Target, 50S ribosomal protein L11 methyltransferase from Actinomycetes: MDVIEETVALGRGRELSILRPRDSEALLDEKAFEHEEFLPYWAELWPSGPALARALSGRSLGALRVVELGCGLGIPSIAAALRGARVLATDWSPEALRFTTLNARRNGVRVETALCSWSEPDVLVSRAPWHLVLASDVLYERRNVDGLLELLPRLVEGGDVLIADPGRPPAAAFLEGARREWCVRSFPDRASPRVSIHHLRRRAEPGPEG

Starting antibody Fv, numbered sequentially along each chain (H: marks heavy, L: light, and target residues have no prefix): VH: QVQLQESGPGLVAPSQSLSITCTVSGFSLTKYYVNWVRQPPGKGLEWLGMINKDGFKYYNSALKSRLSISKDNSKSQVFLKMNSLHTDDTARYYCARRQRFLLLYWGQGTTLTVSS VL: DIVLTQSPASLSASVGETVTITCRASGNISYFLAWYQQKQGKSPQLLVYSAKKLADGVPSRFSGSGSGTQYSLKINSLQPEDFGSYYCQHLDMDYSTFGGGTKLEIK

Backbone model:
């Protein structure tokens, strides 16, 4: 497979060295894409992954159990591992997990990987609760919105969720749905200002529904 | 056989609103995105926006405040609405079906003239 | 958002010549680049996708190349039917953008 190396800036002179496929369209399953017109997202270097990694670089995550949903090239997982976290990186694509492992080793860390779809989330739920859940660029269809809203309460109790997104319409729908059960705070990434990091924590009391 | 056909009012006065309809056949709007593109006379192509299979809408950021895209899946129709028309909005308007990072199927386009 | 700068804006060439049209992206677009041909009064038609792949039915005298931020469309041995306008296009999950176009006139 033909690969290229990218440098991802984390700020303050820190960087990641990331491999990705040179031609991500060569990875498309022809039959799957006749009915879904979009990219293998895992193979591309979208701004949200680096933005989430930058947000993690200012934190100490030692001894925390962290899970990433839709890890792709592994950038947020690797950043979390560099901050001391015990990380599980998950994706539905075996090739994404392979690249995450390669990229972790290139950056001097180990990251555990697991194949996982959100419709069959046993590996995520059976190992819950997590201290921190990470997701970048995962909100692009209604099923992702609905799936994540259903899944997140099963993954954290007192933990945190960080979601990076460049303001896509499905992410707005997700945040609207999330506000009933989650306190949501959002802040932009300084290097990629279109990307917001959404921090979610469970509300301490029951929702306002009677 | 995939087909798209645009229809609109042809001539509209400045400050008024535009509505153009894209009628599609040979595919389901629940499976594919539809894009809107315009071309002023003698000028290049300008992407206006798209609506995805789930109904989420994406707009050209420079025009977002004036645009609205919607669809009716049961009628196989996609709608483009634009408010506060200027003479600069005079163009041929196309709808196109997205496929694999490209616009493979295009309608014939419909011309809008914005003139007093 | 990515901006595509296409050059030249216009080009005159003779039948049999080879021409190259370029498209520069303001950031890395990772082969998500297509080329379209538009004849006067017609809708655009796809020529090249994924930077290098010819669409069905497109003659082999057309070729696309490039990576990262720099892309080209090459037309070998121009034919009379090749005159018209050419556009590069980038399509992302959230938006699309076109280059400014190149009008190719055959002498």
């Amino acid at each position: 497979m033909d690969v290229i190396e990218e440098t991802v800036a984390l700020g303050r002179g820190r960087e990641l060295s990331i491999l990705r496929p040179r031609d991500s369209e060569a990875l498309l399953d022809e039959k799957a894409f006749e009915h879904e017109e979009f990219l293998p997202y895992w193979a591309e270097l979208w701004p949200s992954g680096p933005a989430l990694a930058r947000a993690l670089s200012g934190r100490s995550l030692g001894a925390l159990r962290v899970v990433e949903l839709g890890c792709g090239l592994g950038i947020p997982s690797i950043a979390a591992a560099l901050r001391g976290a015990r990380v599980l990186a998950t994706d539905w694509s075996p090739e994404a997990l392979r690249f995450t492992t390669l990229n972790a080793r290139r950056n001097g860390v180990r990251v555990e990987t697991a194949l996982c779809s959100w419709s069959e989330p046993d590996v995520l739920v059976s190992r819950a609760p997590w201290h921190l859940v990470l997701a970048s660029d995962v909100l692009y269809e209604r099923r992702n919105v609905d799936g994540l809203l259903e899944l997140l309460p099963r993954l954290v109790e007192g933990g945190d969720v960080l979601i990076a997104d460049p303001g896509r319409p499905p992410a707005a729908a997700f945040l609207e749905g999330a506000r009933r059960e989650w306190c949501v705070r959002s802040f932009p990434d300084r290097a990629s200002p279109r990307v917001s990091i959404h921090h979610l924590r469970r509300r301490a009391e029951p929702g306002p529904e009677g | 056989q995939v087909q798209l056909q645009e229809s609109g009012p042809g001539l509209v006065a400045p400050s008024q609103s535009l509505s153009i309809t894209c009628t599609v056949s040979g595919f389901s709007l629940t499976k594919y995105y539809v894009n809107w593109v315009r071309q002023p006379p003698g000028k290049g192509l300008e992407w206006l926006g798209m609506i995805n299979k789930d109904g989420f809408k994406y707009y050209n950021s420079a025009l977002k405040s004036r645009l609205s895209i919607s669809k009716d899946n049961s009628k196989s129709q996609v709608f483009l609405k634009m408010n506060s028309l200027h003479t600069d909005d005079t163009a041929r308007y196309y709808c196109a079906r997205r496929q694999r990072f490209l616009l493979l199927y295009w309608g014939q386009g419909t011309t809008l003239t914005v003139s007093s | 958002d990515i901006v595509l700068t296409q050059s030249p804006a216009s080009l005159s060439a003779s039948v049999g010549e080879t021409v190259t049209i370029t498209c520069r992206a303001s950031g890395n677009i990772s082969y998500f680049l297509a080329w379209y041909q538009q004849k006067q009064g017609k809708s655009p038609q796809l020529l090249v996708y994924s930077a290098k792949k010819l669409a069905d039915g497109v003659p082999s005298r057309f070729s696309g190349s490039g990576s990262g931020t720099q892309y080209s469309l090459k037309i070998n041995s121009l034919q009379p039917e090749d005159f018209g306008s050419y556009y590069c296009q980038h399509l992302d999950m959230d938006y699309s953008t076109f280059g400014g176009g190149t009008k190719l006139e055959i002498k």

All structures and binding outcomes here were computed, and none was measured.

The first mutant changed H:leucine 103 to glycine, L:tyrosine 31 to isoleucine, L:phenylalanine 32 to tyrosine and L:methionine 93 to proline. It was predicted to bind better than the start, and all four mutations were kept. L:Tyr32 still lay against Glu44 and added a hydrogen bond that phenylalanine's ring could not make. L:Ile31 touched Glu25 and Leu28 instead of Arg22 and Asp23. L:Pro93 retained only Trp46 from methionine's largely aromatic surroundings, while H:103 had no lasting contact either way. The new interactions may have outweighed the lost packing.

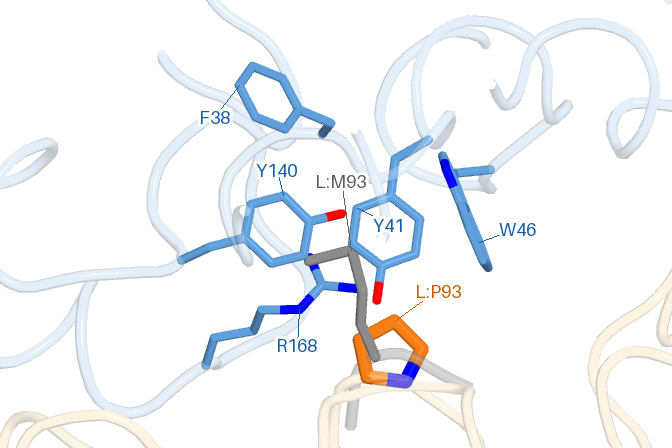
L:methionine 93 to proline near Phe38, Tyr41, Trp46, Tyr140 and Arg168, with the old side chain gray, the new one orange and target residues blue. Here and below, any dashes link polar atoms that lie close in one sampled model; some don't hold up in repeat predictions, and the text doesn't count them.

Next came H:lysine 53 to asparagine, L:isoleucine 31 to tyrosine and L:proline 93 to serine. Computed binding went down sharply from the best design so far. The antibody could not be placed reliably, so its new contacts were unknown. Neutral asparagine could not, however, reproduce the salt bridge between H:Lys53 and Glu141.

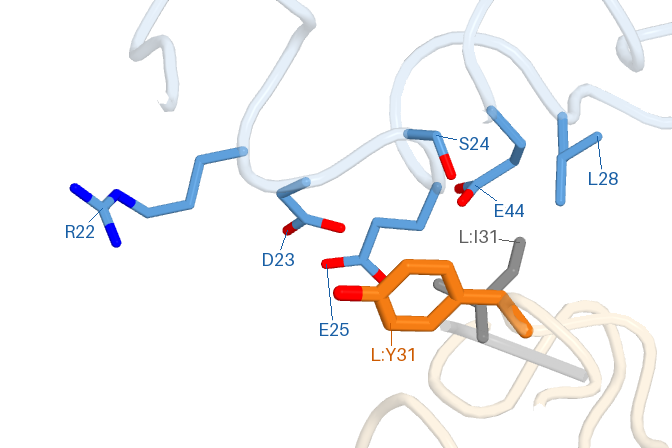
L:isoleucine 31 to tyrosine beside Arg22, Asp23, Glu25 and Leu28.

The third mutant combined H:glutamine 99 to asparagine, H:arginine 100 to leucine, H:leucine 102 to valine and L:asparagine 28 to aspartate. It was predicted to bind far worse. H:Asn99 hydrogen-bonded to Glu30 instead of the Phe33 backbone, while H:Val102 stayed against Phe33. H:Leu100 packed against Phe33 and Tyr41 but removed a positive charge near Glu36 and Glu141, and L:Asp28 put a negative one near Glu6. Both charge changes plausibly suited this acidic surface poorly.

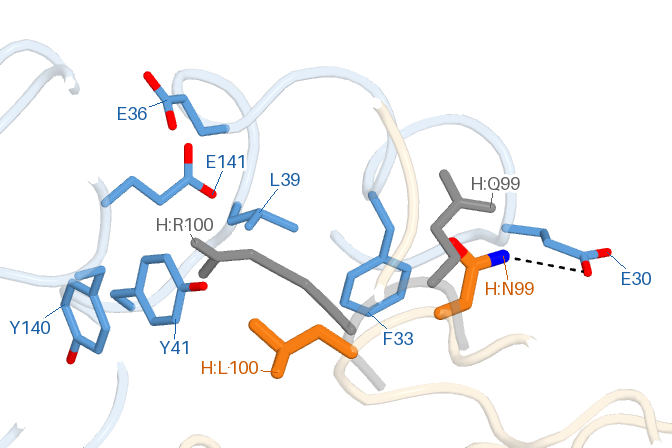
H:arginine 100 to leucine and H:glutamine 99 to asparagine, with Glu30, Phe33, Glu36, Tyr41 and Glu141.

Changing H:phenylalanine 56 to leucine, L:tyrosine 49 to histidine and L:aspartate 94 to glycine was predicted to be severely damaging, and no dependable complex emerged. H:Phe56 had rested on Arg142, Pro169, Pro170 and Ala173, and L:Asp94 had formed a salt bridge with Arg168. Losing the ring or the charge seemed a likelier cause than changing framework residue L:Tyr49, which had no persistent contact.

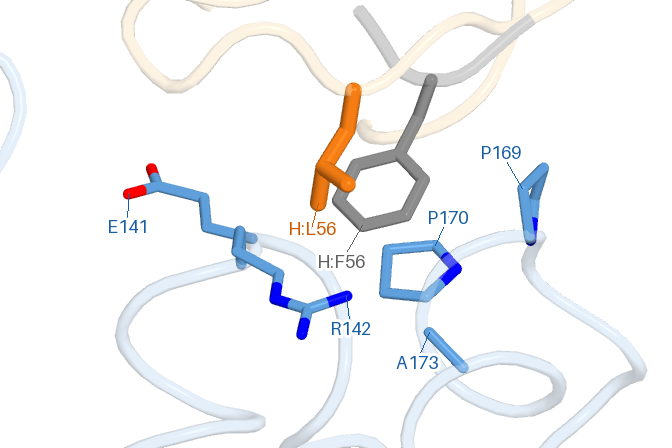
H:phenylalanine 56 to leucine beside Arg142, Pro169, Pro170 and Ala173.

The fifth mutant carried H:asparagine 52 to serine, H:leucine 102 to isoleucine, L:isoleucine 31 to arginine and L:aspartate 94 to arginine. This set was predicted to diminish binding greatly. L:Arg31 formed salt bridges with Asp23 and Glu25, but L:Lys52 lost its own with Glu25. H:Ile102 left Phe33, and H:Ser52 gave up a faint contact with Tyr140. L:Arg94 forfeited the Arg168 salt bridge and sat near Arg194, a charge reversal that probably caused repulsion.

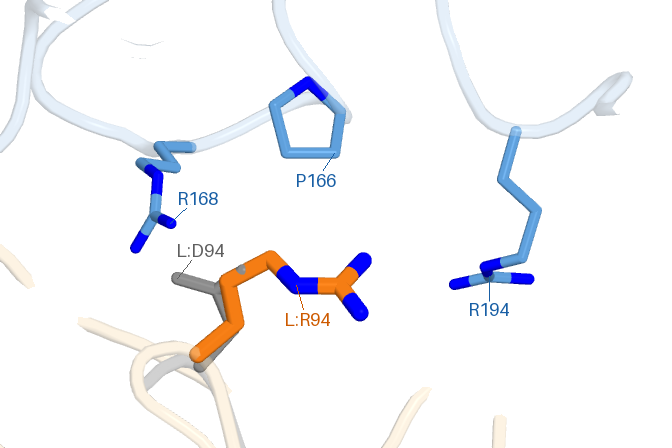
L:aspartate 94 to arginine among Pro166, Arg168 and Arg194.

With H:aspartate 54 to glutamate and L:serine 50 to arginine, computed binding went down steeply, and the binding mode became uncertain. H:Asp54 had hydrogen-bonded to the Arg142 backbone despite the nearby negative charge of Glu141, and L:Ser50 had only grazed Glu25. Longer side chains may have fitted these places poorly, though no new contacts were available to confirm this.

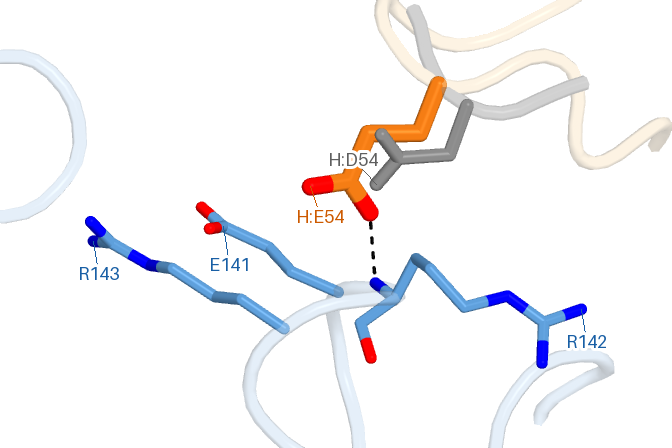
H:aspartate 54 to glutamate next to Glu141, Arg142 and Arg143.

The seventh mutant changed H:phenylalanine 56 to asparagine, H:phenylalanine 101 to methionine, L:isoleucine 31 to asparagine and L:tyrosine 49 to glycine. It was predicted to bind much worse and had no trustworthy placement. Small polar side chains replaced nonpolar ones at the Pro169 and Pro170 patch and beside Leu28, and the ring touching Phe33 and Leu39 was gone. Weaker packing at several sites was a reasonable explanation.

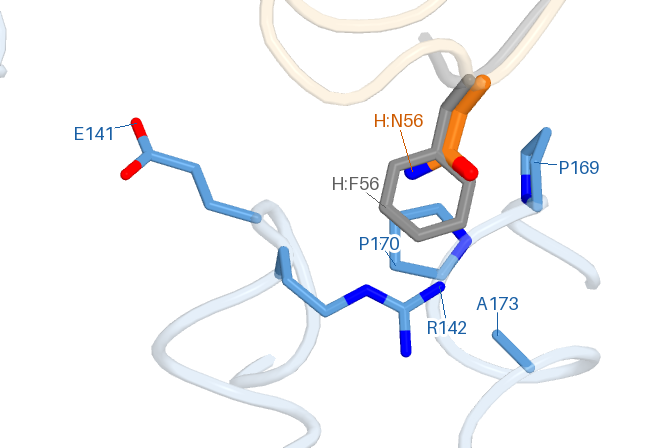
H:phenylalanine 56 to asparagine, overlaid on the earlier design's pose, with Arg142, Pro169, Pro170 and Ala173.

Together, H:phenylalanine 56 to valine, H:arginine 100 to histidine and H:leucine 102 to lysine were predicted to be highly damaging. Again the complex was too uncertain to read. Valine was probably too short to cover the patch under H:Phe56, histidine offered less charge near Glu36 and Glu141, and lysine introduced a charge where leucine had met Phe33.

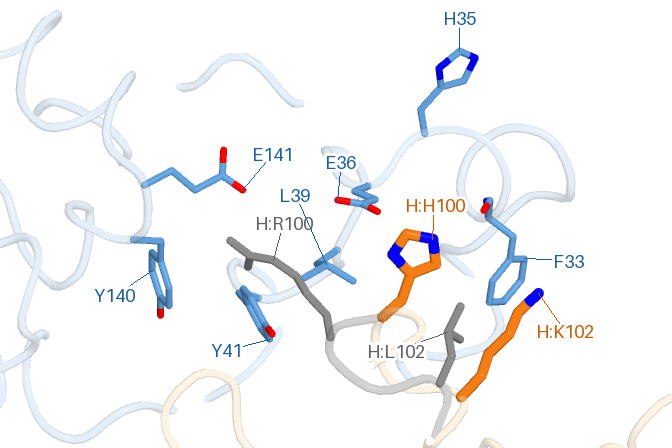
H:arginine 100 to histidine and H:leucine 102 to lysine, overlaid on the earlier design's pose, with Phe33, Glu36, Leu39 and Glu141.

The ninth mutant introduced H:lysine 31 to histidine, H:leucine 102 to isoleucine, L:isoleucine 31 to proline and L:proline 93 to arginine. Computed binding went down. L:Pro31 kept Glu25 but lost Leu28, and L:Arg93 lay against Tyr41 and Tyr140 instead of Trp46. Contacts at the two heavy-chain positions were unchanged. Glu44 lost its hydrogen bond with L:Ser30 and its packing with L:Tyr32, suggesting a looser light-chain fit that new H:Arg100 contacts did not offset.

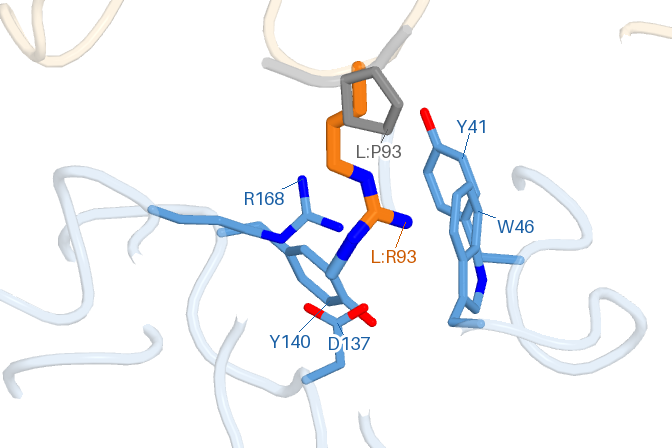
L:proline 93 to arginine near Tyr41, Trp46, Tyr140 and Arg168.

Changing H:phenylalanine 101 to proline, L:lysine 53 to arginine and L:leucine 91 to glutamine was predicted to boost binding, giving a new best design so far. The antibody shifted on the target. H:Pro101 met Leu28, Ala32 and Phe33, where phenylalanine had met Phe33 and Leu39. L:Arg53 turned simple packing with Glu25 into a salt bridge and reached Leu28, while L:Gln91 newly brushed Tyr41. H:Arg98 also gained a salt bridge with Glu36. Rigid proline may have reseated the CDR-H3 loop, but its share could not be separated from the added charge pairing.

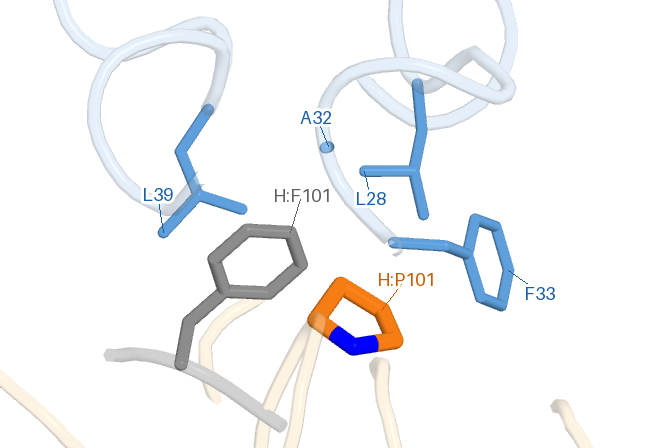
H:phenylalanine 101 to proline, with the old binder overlaid on the new pose, beside Leu28, Ala32, Phe33 and Leu39.

The eleventh mutant paired H:asparagine 52 to serine with H:leucine 102 to serine. The pair was predicted to be advantageous and was carried forward. The old side chains had only skimmed Tyr140 and Leu39, respectively, and neither serine made a lasting contact, so the benefit was probably indirect. Although some packing was lost elsewhere, H:Lys53 gained a hydrogen bond to His35, and H:Arg100 gained one to the Phe33 backbone plus a salt bridge with Glu36. Smaller neighbors may have given these long side chains room to settle.

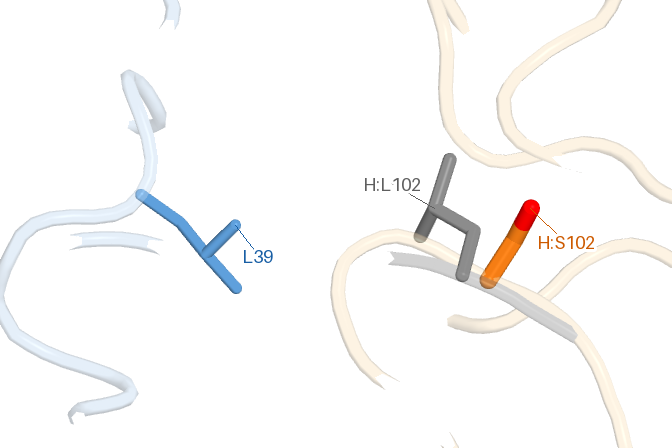
H:leucine 102 to serine near Leu39.

Then came H:aspartate 54 to asparagine, H:phenylalanine 56 to leucine, H:arginine 98 to serine and L:serine 50 to threonine. This mutant was predicted to bind far worse than the best design so far. H:Asn54 lost the hydrogen bond to the Arg142 backbone, and H:Leu56 covered only Arg142 and Pro170. H:Ser98 gave up the Glu36 salt bridge, while L:Thr50 exchanged a hydrogen bond to Glu25 for contact with Leu28. H:Lys53 also lost its bonds to His35 and Glu141, suggesting that the CDR-H2 loop had loosened.

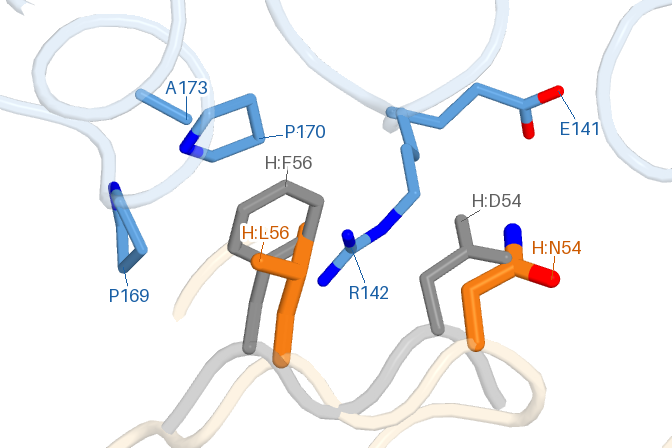
H:phenylalanine 56 to leucine and H:aspartate 54 to asparagine, with Glu141, Arg142, Pro169, Pro170 and Ala173.

Combining H:lysine 53 to arginine with L:tyrosine 32 to lysine was predicted to diminish binding. H:Arg53 kept the Glu141 salt bridge and added one with Glu37, while L:Lys32 left Tyr41 to pair with Glu25 and Glu44. However, the antibody moved, breaking the H:Arg98 bridge with Glu36 and the H:Arg100 hydrogen bond to the Glu34 backbone. The new charge pairs apparently did not repay those losses.

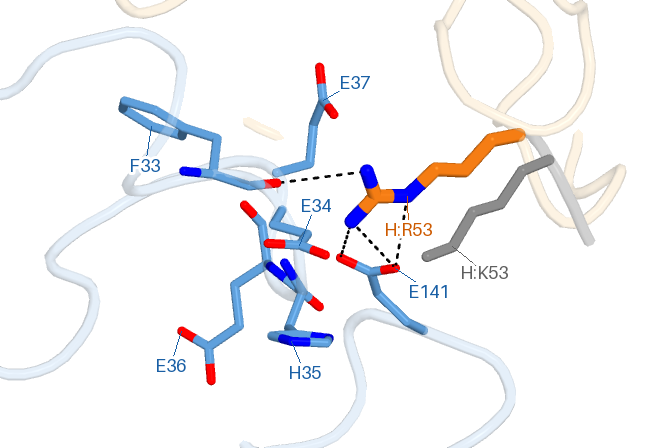
H:lysine 53 to arginine among Phe33, His35, Glu37 and Glu141.

The fourteenth mutant carried H:aspartate 54 to glycine, H:phenylalanine 56 to methionine, L:serine 30 to arginine and L:arginine 53 to methionine. Computed binding went down heavily, with no reliable arrangement of the complex. The replaced residues had held Arg142 and the proline patch, hydrogen-bonded to Ser24 and Glu44, and paired with Glu25. Both chains probably lost support at once.

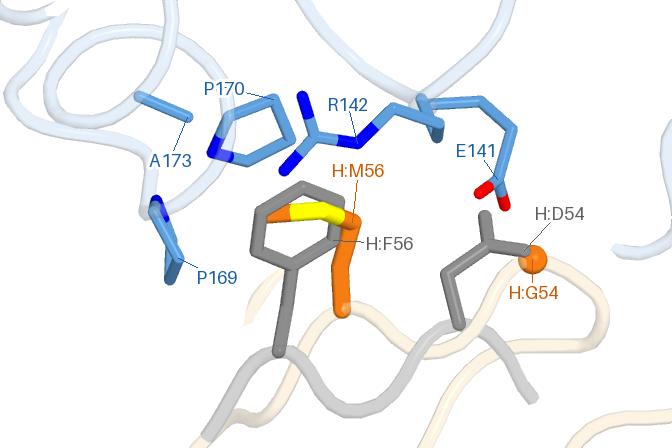
H:phenylalanine 56 to methionine and H:aspartate 54 to glycine near Glu141, Arg142, Pro169 and Pro170.

Changing H:proline 101 to phenylalanine and L:tyrosine 32 to phenylalanine, both reversions, was predicted to be very damaging. H:Phe101 kept Leu28 but lost Phe33, whereas L:Phe32 still touched Tyr41. H:Lys53 lost its hydrogen bond to His35, and H:Arg100 lost its Glu34 backbone bond and His35 packing. This fitted a role for proline in shaping CDR-H3, although the missing tyrosine hydroxyl could also have mattered.

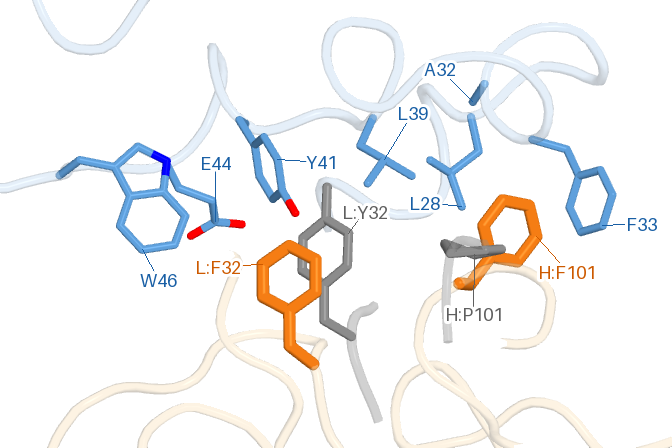
H:proline 101 to phenylalanine and L:tyrosine 32 to phenylalanine, with Leu28, Phe33, Tyr41 and Glu44.

A mutant with L:isoleucine 31 to leucine and L:serine 50 to threonine was predicted to bind worse. L:Leu31 touched Asp23 instead of Ser24, Glu25 and Leu28, and L:Thr50 lost serine's hydrogen bond to Glu25. H:Arg98 also switched its salt bridge from Glu36 to Glu37. Both mutations preserved polarity, so side-chain shape seemed to matter here.

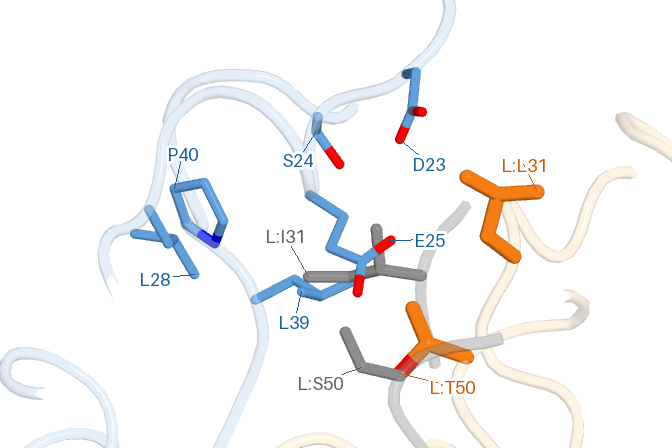
L:isoleucine 31 to leucine and L:serine 50 to threonine beside Asp23, Ser24, Glu25 and Leu28.

The best design overall was the eleventh mutant, which also carried the mutations of the first and tenth and was predicted to bind far better than the start: VH: QVQLQESGPGLVAPSQSLSITCTVSGFSLTKYYVNWVRQPPGKGLEWLGMISKDGFKYYNSALKSRLSISKDNSKSQVFLKMNSLHTDDTARYYCARRQRPSGLYWGQGTTLTVSS VL: DIVLTQSPASLSASVGETVTITCRASGNISIYLAWYQQKQGKSPQLLVYSAKRLADGVPSRFSGSGSGTQYSLKINSLQPEDFGSYYCQHQDPDYSTFGGGTKLEIK

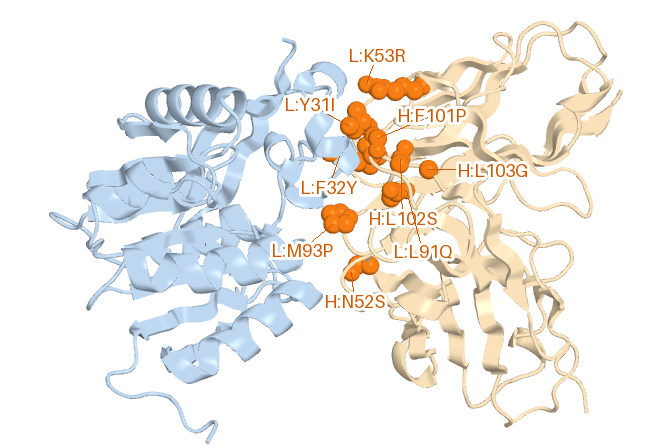
The whole final complex, with the target pale blue, the binder pale orange and side chains that differ from the start as orange spheres.

Because mutations always came in groups, the preferences at single positions remained inferences. In CDR-H2, the predictions favored an aromatic ring at H:56, whose flat face suited the nonpolar surface of Pro169, Pro170 and Ala173. Beside it they favored aspartate at H:54 for the Arg142 backbone and lysine at H:53 for His35 and Glu141. In CDR-H3, they favored arginines at H:98 and H:100 to pair with Glu36, the latter also bonding to the Phe33 and Glu34 backbone, and proline at H:101 against Leu28 and Phe33. Small serines suited the supporting positions H:52 and H:102.

On the light chain, the predictions favored answering the target's acidic residues with small hydrogen-bond donors (L:Ser30 to Glu44, L:Ser50 to Glu25) and positive charges (L:Lys52 to Asp23, L:Arg53 to Glu25). Packing came from L:Ile31 at Leu28, L:Tyr32 at Tyr41 and compact L:Pro93 among Tyr41, Trp46 and Tyr140. The basic Arg168 and Arg194 were matched by acidic L:Asp94 and L:Asp1.

The predictions disfavored every mutant that replaced H:Phe56, H:Asp54, H:Arg100, L:Asp94 or L:Ile31, or that enlarged L:Ser50. They also disfavored extra salt bridges that came at the expense of established ones.